The target is a rhodanese-related sulfurtransferase from Flavobacteriaceae, possibly a single domain of the protein.

Target sequence: MKQLIKWVFFLAVFANVASCQSQQDKTITKVDKQVIKSEVIGKEVQLVDVRTPGEYKAGHIDHAVNFDLSNQSGFLKQIETLDKNEPVYVYCLVGSRSAYAAKILQDKGFTKVFDYSGGYSDWVRN

Its site combines helices and loops, and the starting binder, a 69-residue minibinder, lies across it with two helices.

Starting binder sequence: SKEKEKILNTFTKIMDKIFDPLLKIYEEILEAAGGDENSPAVKAMEKIMEEYLKIYKKIRKFLEKALDN

In silico complex, binder last:
Amino acid sequence: MKQLIKWVFFLAVFANVASCQSQQDKTITKVDKQVIKSEVIGKEVQLVDVRTPGEYKAGHIDHAVNFDLSNQSGFLKQIETLDKNEPVYVYCLVGSRSAYAAKILQDKGFTKVFDYSGGYSDWVRN
Amino acid sequence: SKEKEKILNTFTKIMDKIFDPLLKIYEEILEAAGGDENSPAVKAMEKIMEEYLKIYKKIRKFLEKALDN
């Protein structure tokens, strides 16, 4: 009895640690330019440009909406217009800001977050 | 205008390179807090990153206007 309880408790501790790591990694997926071309362009999927308005006006990907991460209170309101159970693709210029935006989306209950980490700089490269 | 866009992209890439270590520090502070987003250290780092992005936006806008002349 005591030995079995000790092993069950020990196994439960290990299982909890493994589950936490797996769960967090699966919510945010990094994608490349080819995934954007095949799964996003010309489709009714949620595509978010988290760059400044000046960057967005200078050029953006397809139907992307501009949710400026530098205006964090505005960004938090704007993501409420998104469907948390549908894919959300986010990008910035080179992936730095979109990585943070992806974490915010995860924390707000988004279950399918795709980070185009190459960003707009990769998109406009041949 | 090609020169304007090249200068702005160079500036933006530099600012993103500075943002990367800030985000890494944030992630380490959040992990040390056991994922507690309400920890004072986590909140302070969130504020630092928010202010950095506001400054970056202001400088970029100023540079855009300066390059229009």

All structures and binding effects described here, however reasonable, are computed rather than measured.

On the binder's first helix, F19 rests against target S96, R97 and Y100, while D16 forms a salt bridge with that same arginine. On the second, L53 meets target L69, S70 and R97, and K57 pairs with target D68. Mutations are always in the binder. Each variant is built from and compared with the parent sequence, the best design so far, and only a predicted improvement is carried forward.

Variant 1 changes F to E at position 19 and K to T at position 54. The predicted effect is strongly negative, and no reliable binding arrangement emerges. The F19 ring lies against target S96, R97 and Y100 in the parent, whereas binder K54 only grazes target S70. Putting a charge in place of a well-packed ring is the likelier cause, although the mutations are not separated.

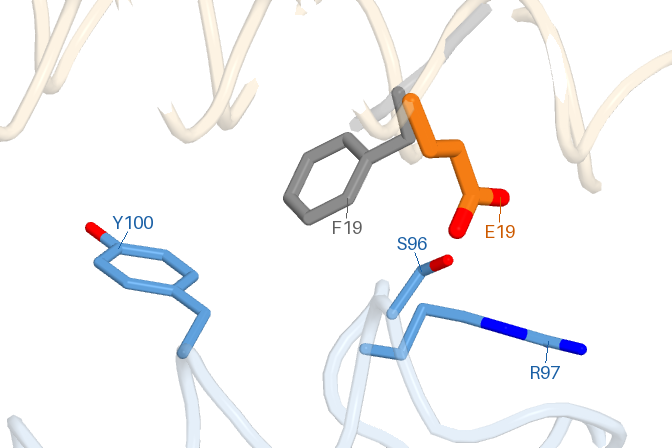
F to E at position 19, overlaid on the parent's pose, with the old side chain gray, the new one orange and target S96, R97 and Y100 blue. Here and below, any dashes link polar atoms that lie close in one sampled model; a bond that most other predictions lack is treated as absent in the text.

Variant 2 combines K to A at position 13, D to P at position 20, E to V at position 50 and R to Y at position 60. Predicted affinity decreases sharply. The original residues touch target V94, S96, Q72 and E55, respectively, and the variant cannot be placed with confidence. Proline is a particular suspect, since it lacks the backbone amide hydrogen a helix needs and here lands beside another proline, binder P21.

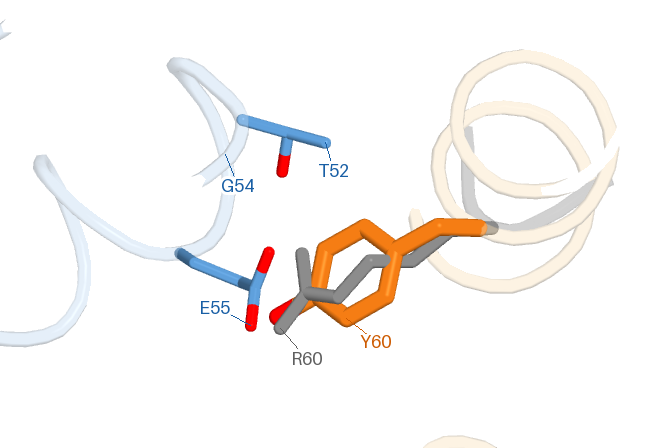
R to Y at position 60, overlaid on the parent's pose, with target T52, G54 and E55.

Variant 3 carries F to Q at position 19, D to L at position 20, E to Y at position 27 and K to Q at position 54. It is predicted to be highly deleterious, and its contacts are uncertain. It gives up the F19 ring, the D20 carboxylate that hydrogen-bonds to target S96, and the E27 charge that pairs with target K103. These losses along the first helix probably outweigh the change at peripheral position 54.

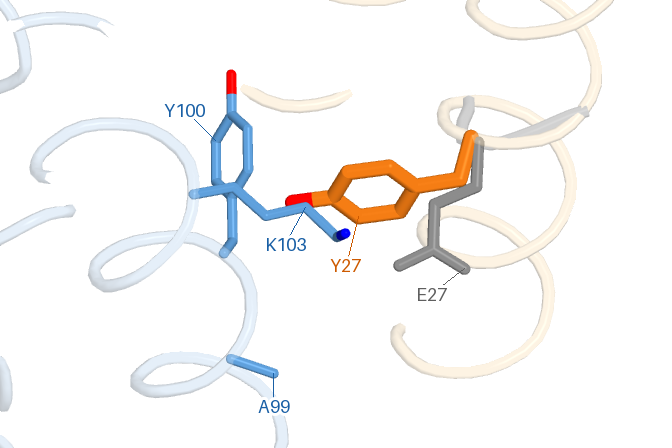
E to Y at position 27, overlaid on the parent's pose, with target A99, Y100 and K103.

In variant 4, Y to I at position 26 accompanies E to Q at position 50. The modelled interaction gets weaker. In the parent, Y26 brushes target Y100 and E50 leans on target Q72, while the variant has no dependable placement. Isoleucine may lack the reach of the ring, but these modest contacts do not clearly explain the result.

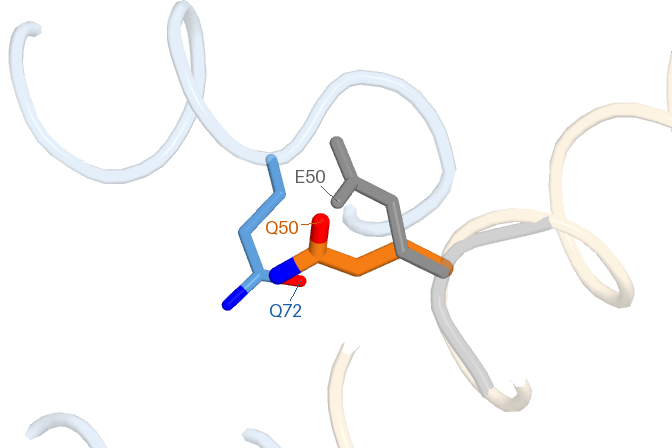
E to Q at position 50, overlaid on the parent's pose, with target Q72.

Variant 5 changes E to F at position 50 and I to E at position 59, both in the second helix. The pair is predicted to improve binding. Where the glutamate packs only against target Q72, phenylalanine also reaches target Y100, plausibly covering more of that aromatic surface. Binder E59 gains only a glancing contact with target M1, so F50 is the likelier contributor, though it is not tested alone. Both mutations enter the parent sequence.

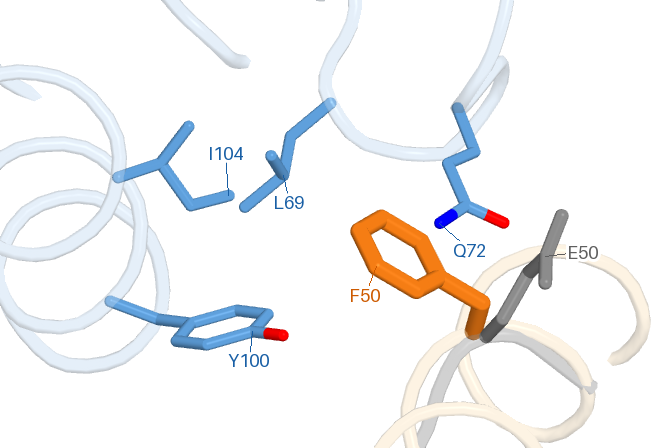
E to F at position 50, with target L69, Q72, Y100 and I104.

Variant 6 alters the first helix with D to A at position 16, L to W at position 22, L to T at position 23 and E to N at position 27. These are predicted to impair binding severely, and no trustworthy complex results. Alanine cannot reproduce the salt bridge from binder D16 to target R97, and threonine offers less nonpolar surface than L23 presents to target A99 and Y100. Either loss could matter, whereas positions 22 and 27 have no stable target contact in this parent.

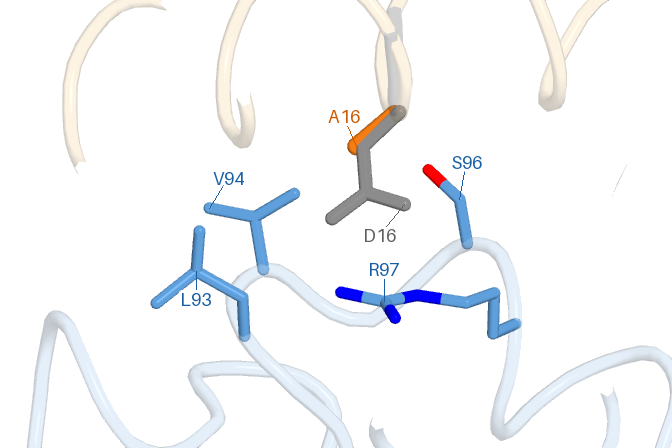
D to A at position 16, overlaid on the parent's pose, with target L93, V94, S96 and R97.

Variant 7 has one mutation, Y to F at position 26, which is predicted to be neutral. Either ring lies against target Y100 and K103, suggesting that the hydroxyl adds little. The parent sequence keeps its tyrosine.

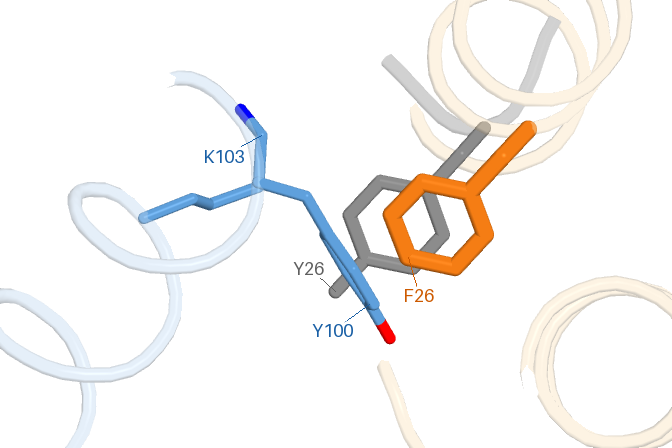
Y to F at position 26, with target Y100 and K103.

Variant 8 brings together E to Q at position 5, I to W at position 25, Y to F at position 26 and K to Y at position 57. The predicted effect is negative. Binder K57 contacts target T52 and S70 and forms a salt bridge with target D68, but tyrosine only rests against target T52 and P53. The lost charge pair is a reasonable explanation, since positions 5 and 25 hardly engage the target and F26 alone appears neutral.

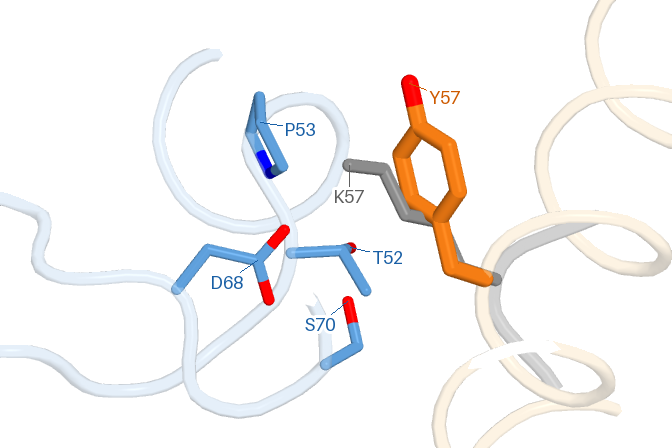
K to Y at position 57, with target T52, P53, D68 and S70.

Variant 9 changes P to I at position 21, and predicted affinity increases. Neither residue holds a steady contact with the target, so the effect is probably indirect: removing proline may let the first helix adopt a more regular shape. New hydrogen bonds join binder D16, E46 and K57 to target S96, Y100 and S70, respectively, while binder D20 loses its bond to target S96. I21 is carried forward.

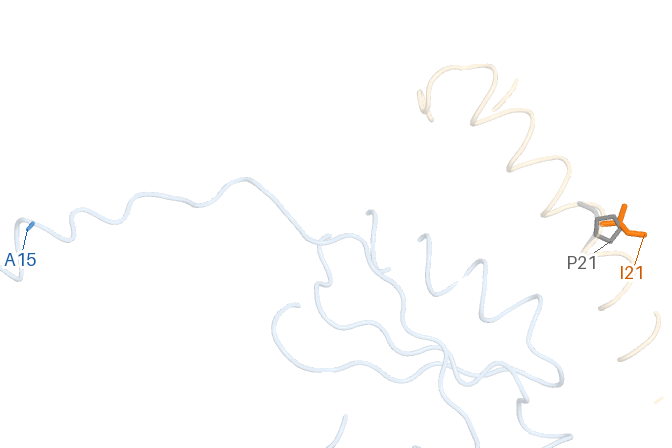
P to I at position 21, with target A15.

Variant 10 pairs F to Y at position 19 with K to R at position 57. The combination is predicted to be deleterious. Arginine preserves the salt bridge to target D68, but Y19 no longer packs against target Y100, and binder D16 loses its hydrogen bonds to target S96. The added hydroxyl may fit poorly here, although R57 also gives up a hydrogen bond to target S70 and could share responsibility.

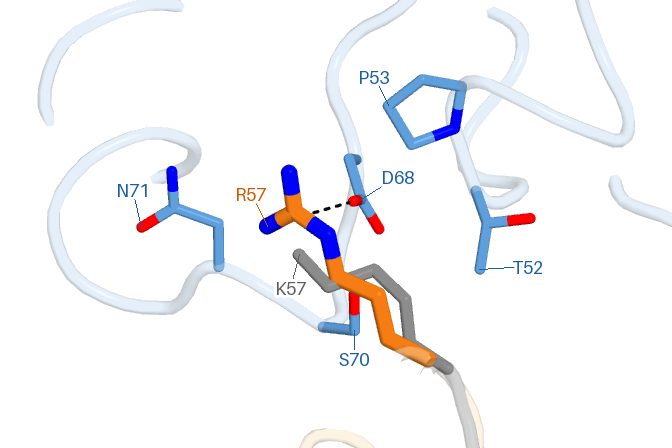
K to R at position 57, with target T52, P53, D68 and S70.

Variant 11 introduces T to S at position 12 and E to M at position 37. The modelled interaction gets stronger. In the binder's loop, E37 pairs with target K103 but also sits near the like charge of target D107. Uncharged methionine packs against that aspartate, presumably relieving repulsion, and binder E27 takes over the salt bridge. Serine at position 12 loosens the contact with target L93, making it a less obvious source of the gain. Both mutations join the parent sequence.

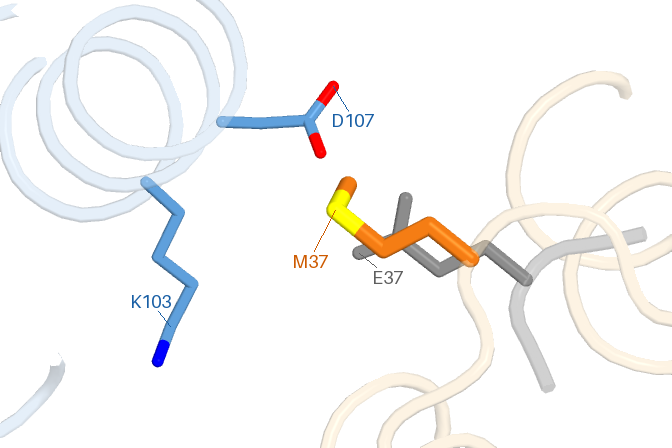
E to M at position 37, with target K103 and D107.

Variant 12 changes N to E at position 9, leaving predicted affinity essentially unchanged. The asparagine only skims target L93 and the glutamate finds no lasting partner, so there seems little to gain or lose. The mutation is not retained.

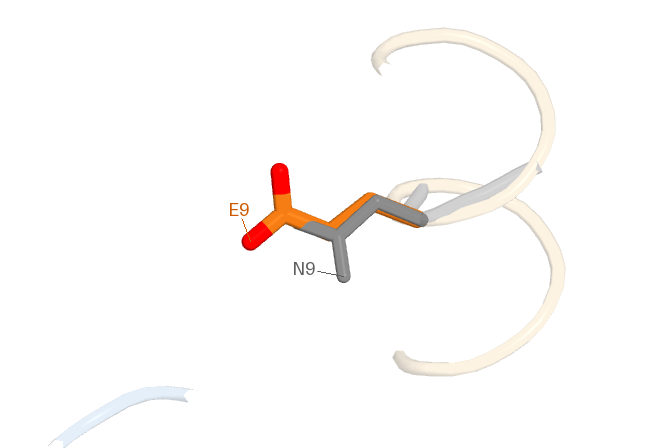
N to E at position 9, with no target residue close enough to draw.

Variant 13, K to E at position 61, is predicted to be neutral. Neither side chain at this second-helix position engages the target, which may explain why even a charge reversal is tolerated. The parent sequence stays as it is.

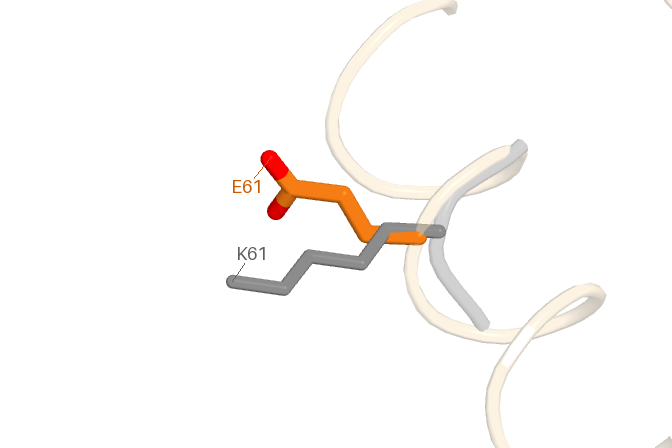
K to E at position 61, with no target residue close enough to draw.

Variant 14 combines N to E at position 9, I to E at position 14, and Y to F at positions 26 and 56. The set is predicted to be beneficial. Binder F56 stays against target R97 but loses the tyrosine's hydrogen bonds to target E55 and R97 and its packing with target T52. Binder F26 remains on target Y100, which regains a hydrogen bond from binder E46, while E9 and E14 have little or no target contact. The contacts do not single out a cause, but they suggest that the Y56 hydroxyl is dispensable. All four mutations are kept.

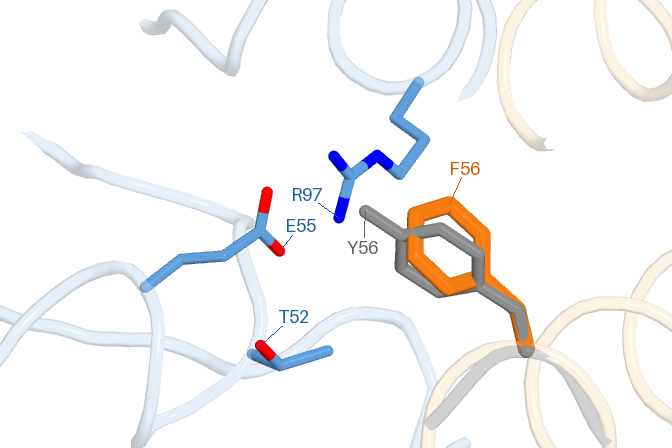
Y to F at position 56, with target T52, E55 and R97.

Variant 15 changes K to Y at position 54, and the modelled interaction stays about as strong. Like lysine, tyrosine only grazes target S70, so a ring at this edge apparently finds little to cover. The parent sequence retains K54.

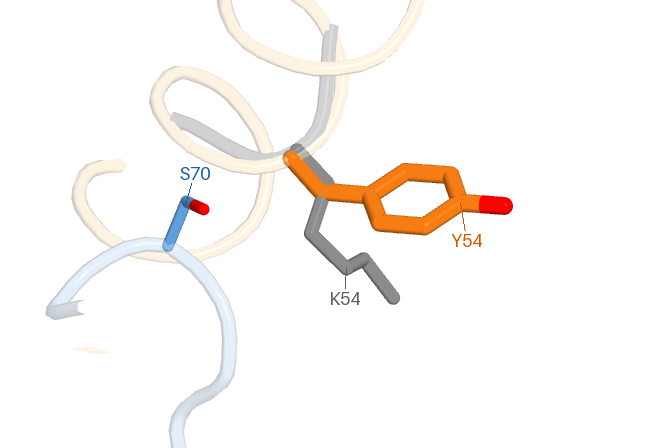
K to Y at position 54, with target S70.

Variant 16 carries F to L at position 19 and F to Y at position 26. Predicted affinity decreases. Leucine still touches target S96 and R97 but no longer packs against target Y100, and hydrogen bonds from binder D16 and E46 are lost. Because the two rings at position 26 behave alike in variant 7, position 19 is the probable cause, and hydrophobicity alone seems insufficient there.

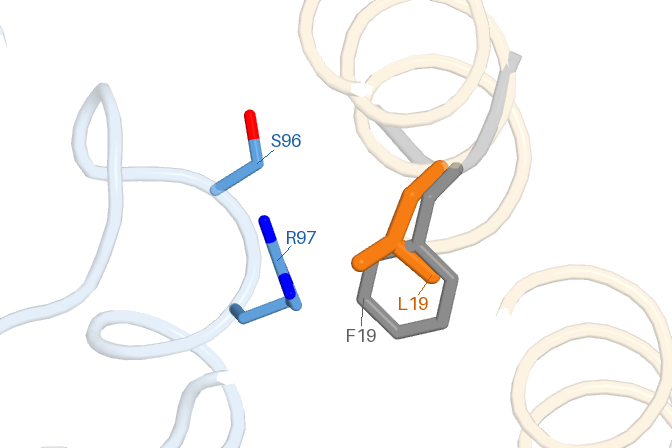
F to L at position 19, with target S96 and R97.

Variant 17 changes I to L at position 29, M to Q at position 45, F to Y at position 56 and F to K at position 62. The predicted effect is large and negative, with no credible placement on the target. Of the original residues only F56 steadily touches the target, at R97, and earlier parents accommodate tyrosine there. Polar replacements for binder M45 and F62 may instead disturb packing between the binder's own helices, which the interface contacts cannot confirm.

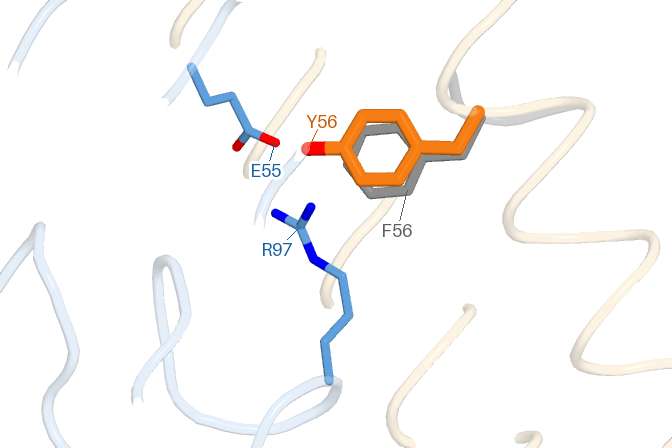
F to Y at position 56, overlaid on the parent's pose, with target E55 and R97.

The best design overall is variant 14, which is predicted to bind far better than the starting binder. Its accumulated mutations give it E9, S12, E14, I21, F26, M37, F50, F56 and E59.

Final binder sequence: SKEKEKILETFSKEMDKIFDILLKIFEEILEAAGGDMNSPAVKAMEKIMFEYLKIFKKERKFLEKALDN

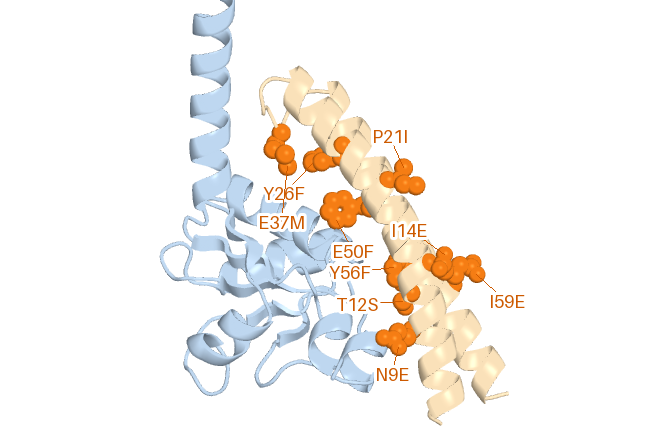
The final complex, with the target pale blue, the binder pale orange and side chains that differ from the start as orange spheres.

The predictions favor a binder that surrounds target Y100 with nonpolar side chains, here F19, L23, F26, M49 and F50, and packs L53 and F56 against target R97. Position 19 appears to need phenylalanine, since every variant replacing it fares worse, though each carries other mutations too. Around this patch, the favored designs match charges, with binder D16 facing target R97 and binder K57 facing target D68, and they place an uncharged residue at position 37 beside target D107. The predictions argue against proline in the middle of the first helix, against removing those salt bridges and, more tentatively, against polar residues at binder positions 45 and 62. Single mutations at peripheral binder positions 9, 54 and 61 make little predicted difference.